Q: The target is a bacterial acylphosphatase: MSKENLKHLTVKIYGRVQGINFRSSAREEAENLNIKGFVRNERDDSVLIEAEGTKENLEELLAWCKKGPLRAEVERVEIEEKDIVGYKNFEIQYS

The starting binder is a nanobody: EVQLVESGGGLVQAGGSLRLSCVASGITIATADMAWYRQPPGNERDWVATIFGEITLYADSVKGRFTVSRDNAKNTLYLQMNSLEPEDTATYYCWDIDNRIWGQGTLVTVSS

Backbone model:
């Protein structure tokens, strides 16, 4: 029963992470991992990911987030657990 | 039912080291997702480090100096703190991410 393994993580990624295709790369990683939610640039120059998936797949997403895409310089990744929302897809949110 | 008890705090000189322990009951540390937070005197609680599965994450202010680890045999989470600075002075709390349970905290004072 896969629903018992679903978690929702809020992930904030700090560093030189905006303007370098972080959001599109994050969507590709999330889709490959069957993770639902969204990614968005934040006013404080961080990238926000809301991610729902199994613990195992969320671990793989976090491992990717520590490096990001080729041009990224990820300095810090913070996570917080939230209640399941039930996202159906993984989207890039703008603004 | 879930209890977290921090220990290992104390007074230490700048440049010194300290290892904090978080002994758990009601959960299994080997599989638990855990974090360390700290609350400097008169300030908000700040995130310090997280261990989620096998992934470890650190705040910029502690990266390279602090290490989170598990001791599964003792059902204990550790925070090894090296090269301590006065701004590391705080009450340190462990946090169980899934159950949303705090420990009671252990005070670390770093003097110059």
């Amino acid at each position: 029963m896969s629903k018992e393994n679903l978690k929702h993580l809020t992930v904030k990624i700090y560093g030189r992470v905006q303007g370098i295709n972080f959001r599109s790369s994050a969507r590709e990683e999330a889709e490959n991992l069957n993770i639902k939610g969204f990614v968005r640039n934040e006013r404080d120059d961080s990238v926000l990911i809301e991610a729902e998936g199994t613990k195992e797949n969320l671990e793989e997403l976090l491992a990717w987030c520590k490096k990001g895409p080729l041009r990224a310089e990820v300095e810090r990744v913070e996570i917080e657990e939230k209640d399941i929302v039930g996202y159906k897809n993984f989207e890039i949110q703008y603004s | 039912e879930v209890q977290l008890v921090e220990s290992g705090g104390g007074l230490v000189q700048a440049g010194g080291s300290l290892r904090l322990s978080c002994v758990a009951s009601g959960i299994t540390i080997a599989t638990a997702d855990m974090a360390w937070y700290r609350q400097p005197p008169g300030n908000e609680r700040d995130w310090v480090a997280t261990i989620f599965g096998e992934i470890t994450l650190y705040a910029d202010s502690v990266k390279g100096r602090f290490t989170v680890s598990r001791d599964n045999a003792k059902n204990t989470l550790y925070l090894q703190m090296n090269s301590l600075e006065p701004e590391d002075t705080a009450t340190y709390y462990c946090w169980d991410i899934d159950n949303r349970i705090w420990g009671q905290g252990t005070l670390v004072t770093v003097s110059s």

A: Every structure and effect described here is computed rather than measured, with outcomes drawn from comparing how predicted interfaces score.

Q: Numbering each chain sequentially, what does R100→K in the nanobody's CDR3 do?

A: The mutant is far superior by the score and becomes the template. R100 forms a salt bridge with target D83, whereas the lysine only grazes target E81. Elsewhere, binder E54 gains a backbone hydrogen bond to target E59 and binder D60 a salt bridge with target R76, while binder W47 leaves target V77. The benefit may come from these distant adjustments, since the local contacts do not explain it.

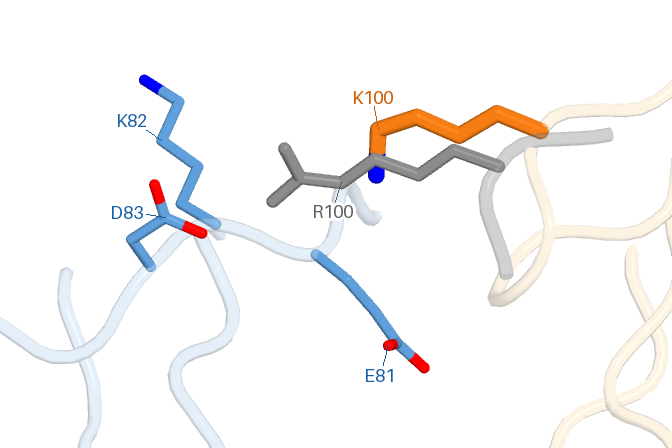
R100→K beside target E81, K82 and D83, with the old side chain gray, the new one orange and the target's residues blue. Here and below, any dashes link polar atoms that lie close in one sampled model; the text goes by what most predictions agree on, which may be fewer bonds.

Q: What about M34→L in CDR1, E54→S in CDR2 and D98→T in CDR3 together?

A: The predicted effect is strongly positive, and all three enter the template. Position 34 has no stable contact with the target either way. S54 keeps the backbone hydrogen bond to target E59 and adds another hydrogen bond to it. T98 gives up a salt bridge with target K7 but replaces a like-charge encounter with target E81 by a hydrogen bond. Removing negative charges near target glutamates plausibly helps, though no edit can be credited alone.

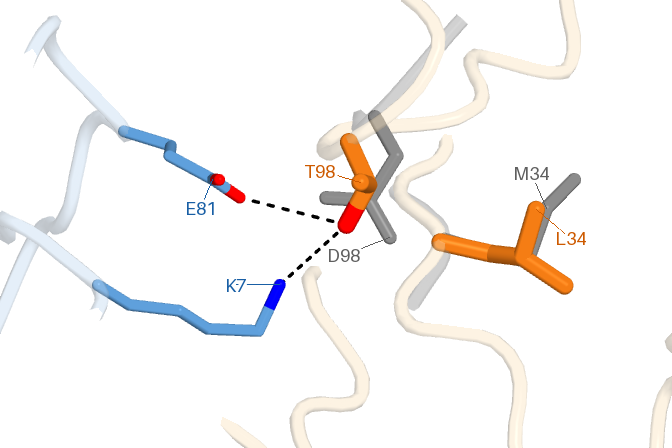
D98→T and M34→L, with target K7 and E81.

Q: How do F52→Q and Y58→V in CDR2 fare alongside T98→N?

A: They are far inferior by the score, and the nanobody cannot be placed reliably. In the template, F52 lies between the target's helix (K55, L58, E59, L62) and its strands (K7, L9, I79). Polar glutamine probably suits that largely hydrocarbon lining poorly, but the accompanying edits may share the blame.

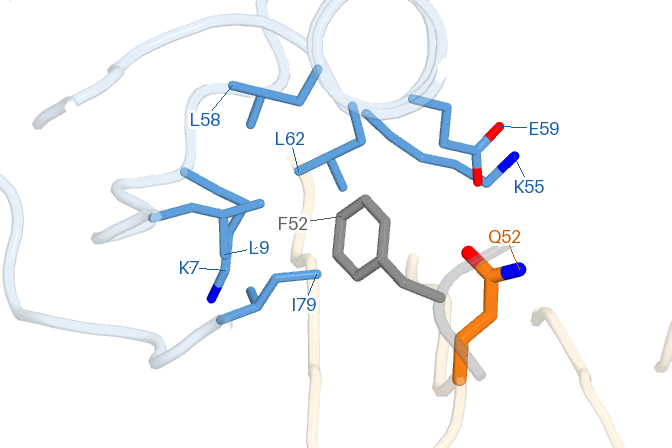
F52→Q among target K7, L9, K55, L58, E59, L62 and I79.

Q: And I55→V, also in CDR2?

A: Its predicted effect is negative. I55 rests against L62 and A63 on the target's helix, while valine, a carbon shorter, lies against target E59 instead. The extra reach onto a nonpolar patch seems to matter, so isoleucine stays.

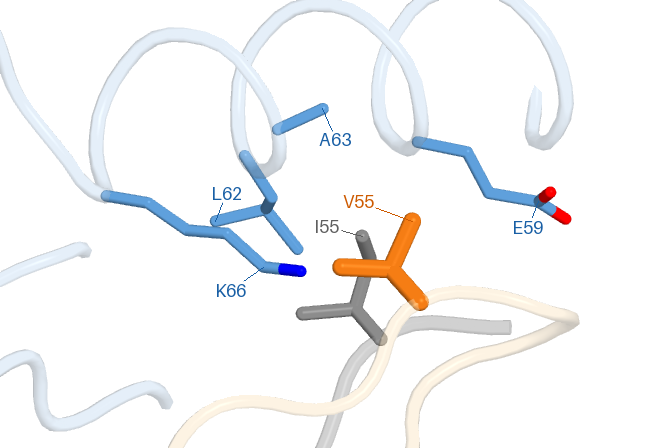
I55→V near target E59, L62, A63 and K66.

Q: What happens with Y58→D plus I97→H and T98→E in CDR3?

A: This mutant is far inferior by the score. Position 58 still only skims target R76, but H97 loses isoleucine's packing against target E81, and E98 loses threonine's hydrogen bond to it. CDR3 appears to loosen its hold, perhaps partly because the glutamates repel each other.

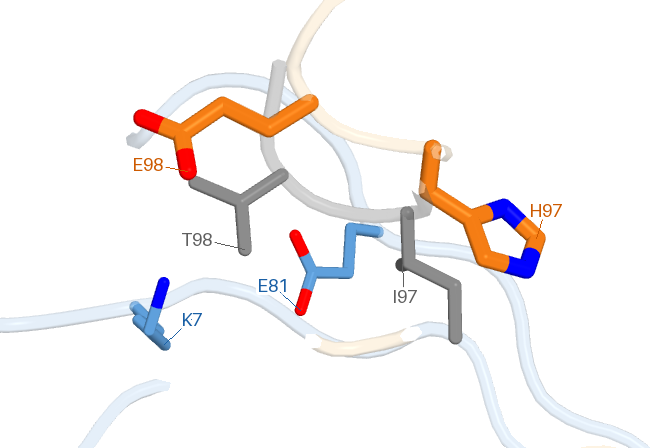
I97→H and T98→E, with target K7 and E81.

Q: What does T98→L do by itself?

A: It has a large negative predicted effect. Leucine lies against target E81, but its side chain cannot donate the hydrogen bond that threonine's hydroxyl can. Binder D60 also ends up near the like-charged target E75. Nonpolar contact looks like a poor substitute for a polar partner at position 98.

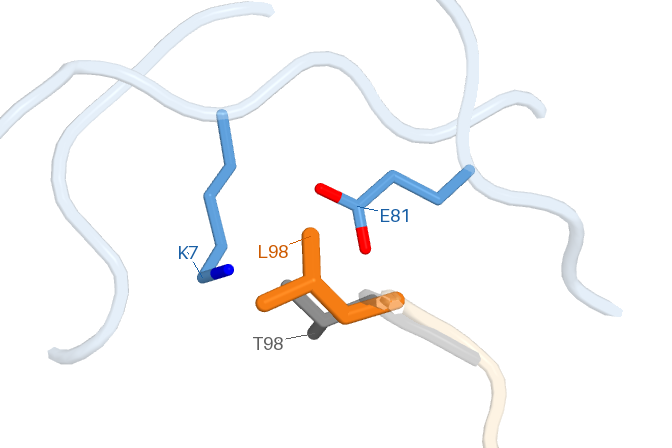
T98→L beside target K7 and E81.

Q: And F52→I alone?

A: By the score it is far inferior. The nanobody adopts a different pose, with I52 against target L62 and K66 instead of spanning helix and strands. A smaller, branched side chain apparently cannot fill the space occupied by the flat ring.

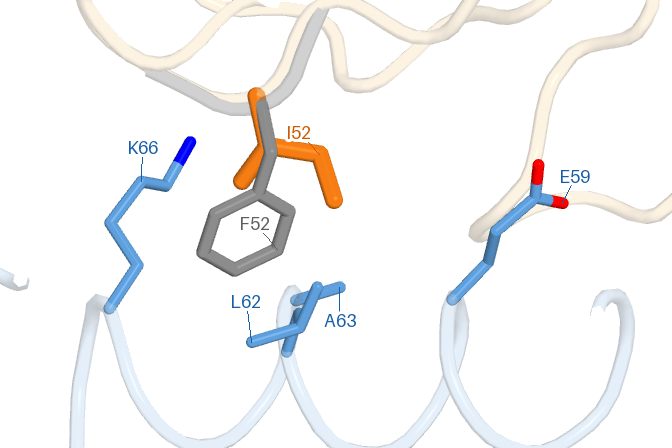
F52→I with target E59, L62, A63 and K66, the old binder laid onto the new pose.

Q: How about F52→L?

A: The predicted effect is again strongly negative. No dependable binding arrangement emerges, so there are no new contacts to read. Leucine is hydrophobic too, which suggests that phenylalanine's size and shape count as well as its greasiness.

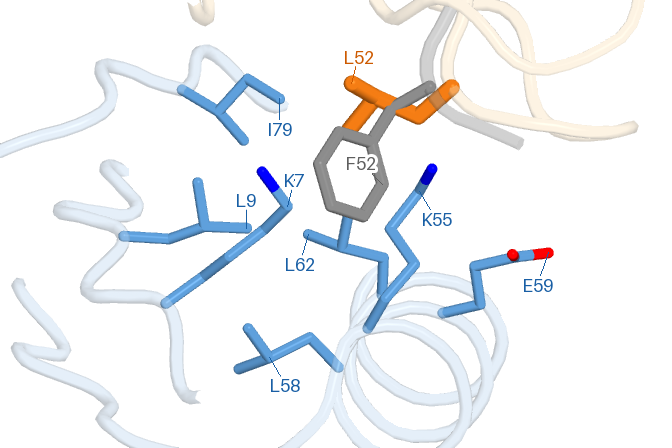
F52→L laid onto the template's pose, among target residues including L9, L58, L62 and I79.

Q: What comes of F52→Y, I55→R and L57→Y, all in CDR2?

A: The mutant is far inferior by the score, and its placement is uncertain. In the template these residues make nonpolar contacts, with L57 against target K66, V77 and I79. Added bulk, hydroxyls and a charge may disrupt that fit, although the edits cannot be judged separately.

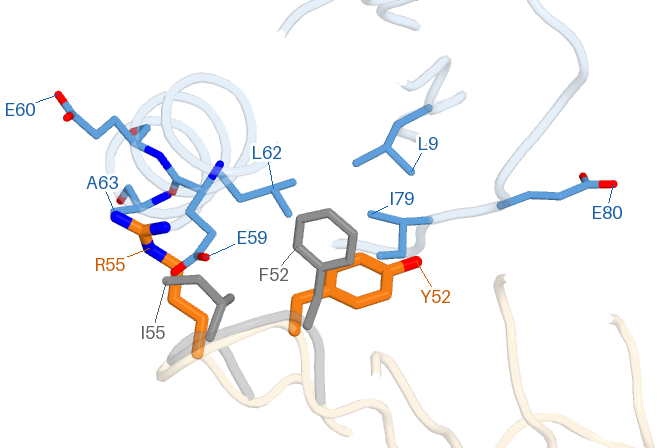
F52→Y and I55→R laid onto the template's pose, near target residues including E59, E60, L62 and A63.

Q: What does G53→S do in the same loop?

A: Its predicted effect is large and negative. Glycine only brushes target K55 and E59, whereas serine presses against E59 and hydrogen bonds to it. Those added contacts do not explain the loss. Possibly the loop needs a backbone shape that glycine adopts more easily.

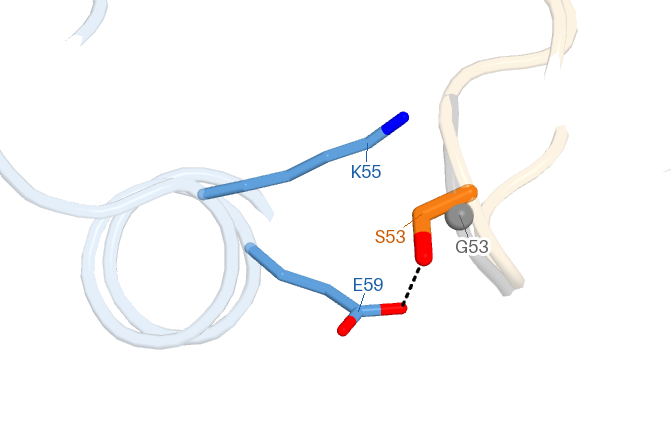
G53→S beside target K55 and E59.

Q: And T98→N on its own?

A: It is inferior by the score, though less severely than leucine. Asparagine keeps a hydrogen bond to target E81, which may limit the damage. The contacts do not reveal why threonine is still preferred.

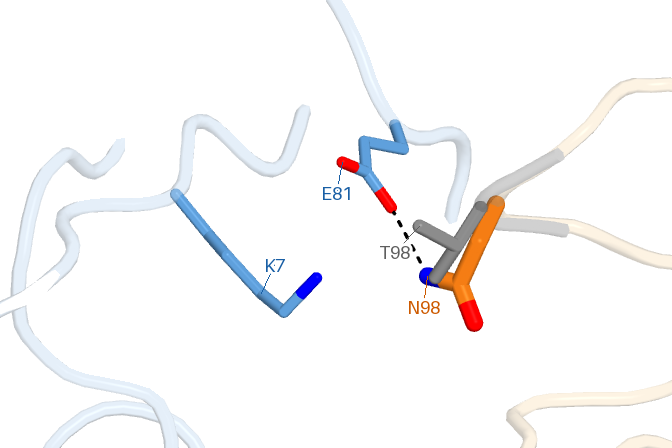
T98→N with target K7 and E81.

Q: How does L57→I compare with the template?

A: The predicted effect is negative. Isoleucine retains target K66 and V77 but exchanges target I79 for L62, and binder I55 loses target A63. New interactions elsewhere, including a salt bridge from binder K100 to target E80, do not compensate. Where the side chain branches seems to affect how CDR2 sits.

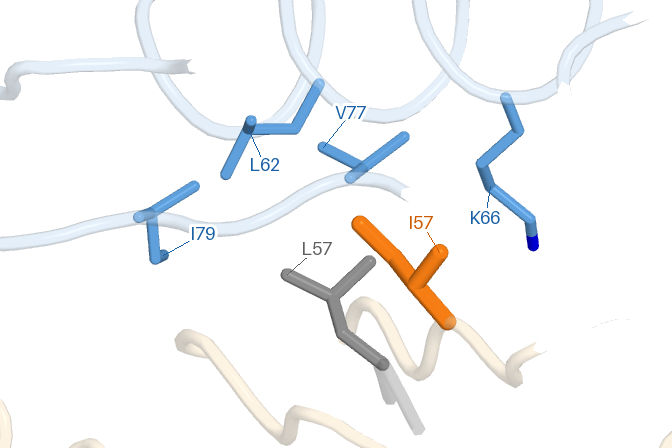
L57→I among target L62, K66, V77 and I79.

Q: What about the neighboring edit, Y58→M?

A: The mutant is about level by the score, and the template keeps tyrosine. Either side chain makes only glancing contact with target R76, consistent with a position at the edge of the interface.

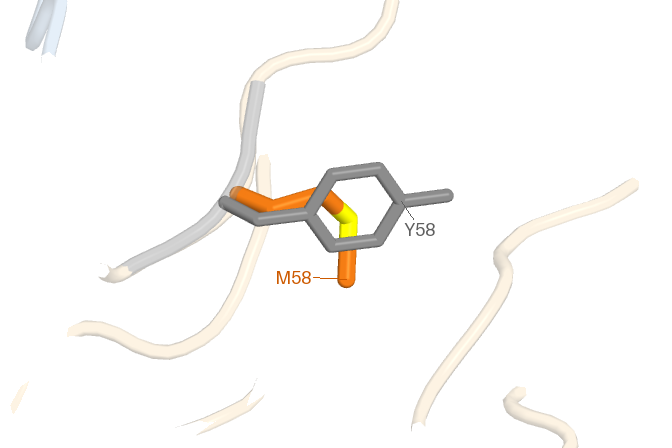
Y58→M, with no target residue close enough to be drawn.

Q: And T98→F?

A: That is far inferior by the score. Like leucine, phenylalanine trades the hydrogen bond to target E81 for simple packing, supporting the idea that this carboxylate wants a donor beside it.

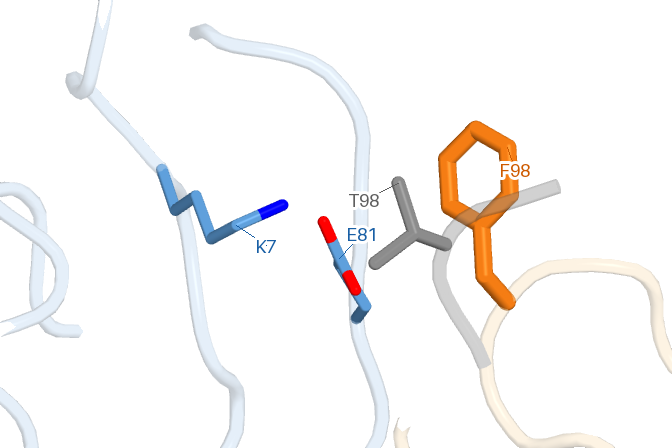
T98→F beside target K7 and E81.

Q: What follows from combining S54→D, T98→D and K100→R?

A: The predicted effect is strongly negative, with no trustworthy placement on the target. In the template, S54 hydrogen bonds to target E59, T98 to target E81, and K100 by now to the backbone of that same E81. Both aspartates would face glutamates, so repulsion is a reasonable guess, but the arginine could also contribute.

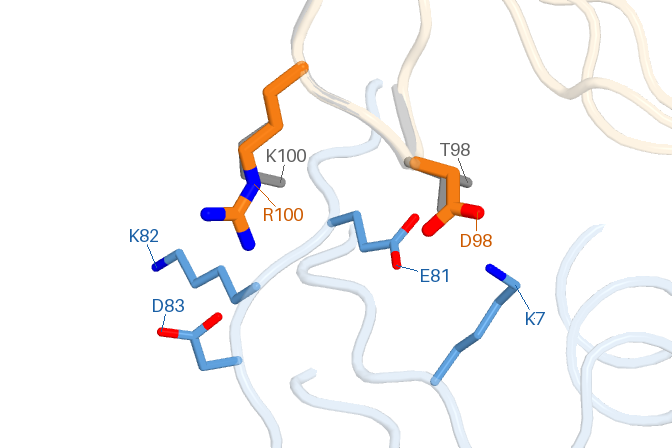
K100→R and T98→D laid onto the template's pose, with target K7, E81, K82 and D83.

Q: How do F52→M, I55→N and T98→N fare?

A: By the score they are far inferior, and the prediction settles on no convincing complex. The ring at 52 is gone, and a polar amide replaces the isoleucine that meets the target's helix. T98→N alone costs less, so the CDR2 edits probably add to the loss.

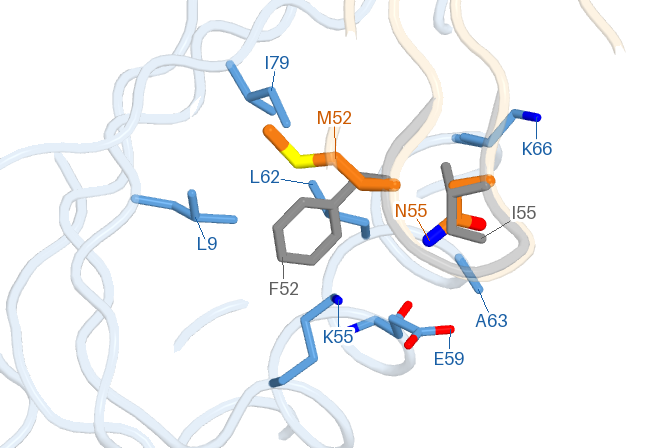
F52→M and I55→N laid onto the template's pose, near target residues including L9, L62, A63 and I79.

Q: What does I97→L do?

A: It is superior by the score and joins the template. Leucine keeps the packing against target E81 and also reaches target I79. In CDR1, binder D33 gains a salt bridge with target K7 and contact with target E81. These gains seem to outweigh binder W47 leaving target R76 and binder D60 approaching the like-charged target E75.

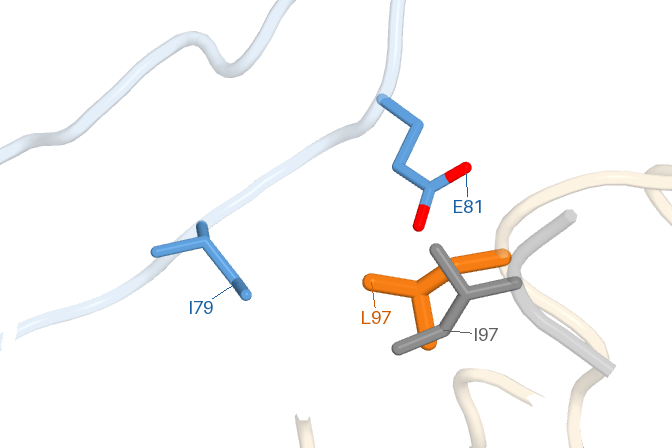
I97→L beside target I79 and E81.

Q: And L97→I, T98→D and K100→R, which restore the starting CDR3?

A: The predicted effect is strongly negative. I97 loses target I79 and hardly meets target E81, while R100 lacks lysine's hydrogen bond to the target backbone. D98 recovers the salt bridge with target K7 but again sits near the negative E81. That bridge appears too little to offset the combined losses.

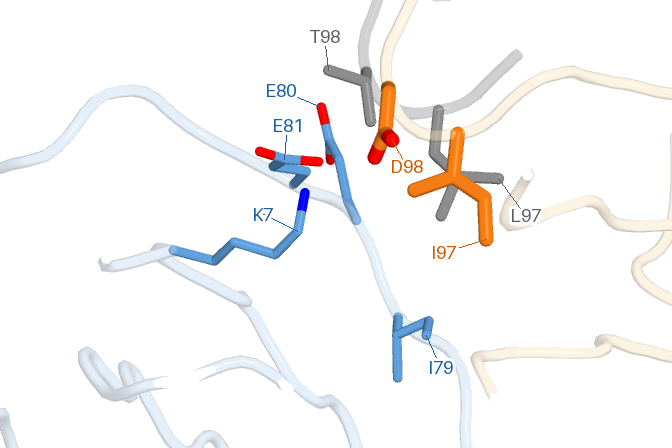
L97→I and T98→D, with target K7, I79, E80 and E81.

Q: What about S54→T, L57→W and K100→N?

A: This mutant is far inferior by the score and cannot be positioned with any certainty. Tryptophan may be too large for leucine's place against target K66, V77 and I79. The other edits alter hydrogen-bonding residues, however, so the cause remains unresolved.

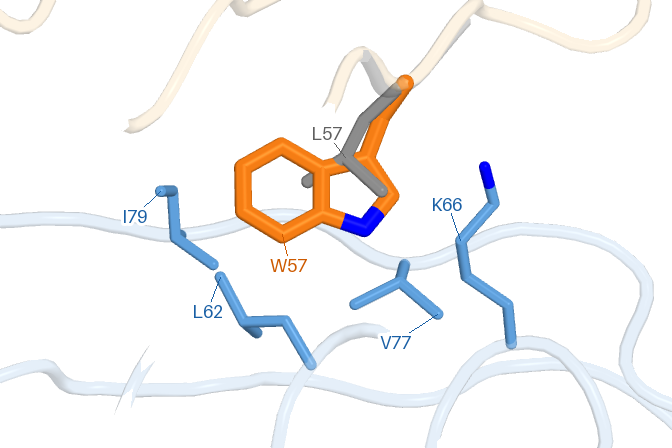
L57→W laid onto the template's pose, among target L62, K66, V77 and I79.

Q: Which design comes out best overall?

A: It is the template carrying M34→L, E54→S, I97→L, D98→T and R100→K, far superior to the start by the score: EVQLVESGGGLVQAGGSLRLSCVASGITIATADLAWYRQPPGNERDWVATIFGSITLYADSVKGRFTVSRDNAKNTLYLQMNSLEPEDTATYYCWDLTNKIWGQGTLVTVSS

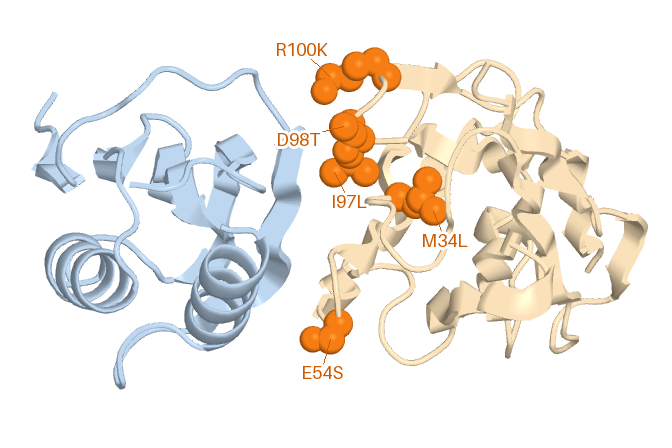
The whole final complex, with the target pale blue, the binder pale orange and side chains that differ from the start as orange spheres.

Q: What does this target want from a binder?

A: The predictions favor a closely fitted, nonpolar CDR2: F52 between the target's helix and strands, I55 on the helix, and L57 against target K66, V77 and I79, with glycine kept at 53. Even conservative replacements at these positions are inferior, whereas peripheral position 58 tolerates methionine. In CDR3, leucine at 97 extends the packing onto target I79.

Around that core, they favor small, neutral hydrogen-bond donors facing glutamates, S54 for target E59 and T98 for target E81, although serine's contribution is never isolated. Lysine is preferred to arginine at 100. Binder D33 pairs with target K7 and K55, while binder T31, T56 and K63 supply hydrogen bonds and W47 and T50 add packing, but no edit tests them.

For predicted binding, the things to avoid are replacing the F52 ring, putting large nonpolar side chains at 98 and, judging from combined edits, placing acids opposite target E59 and E81.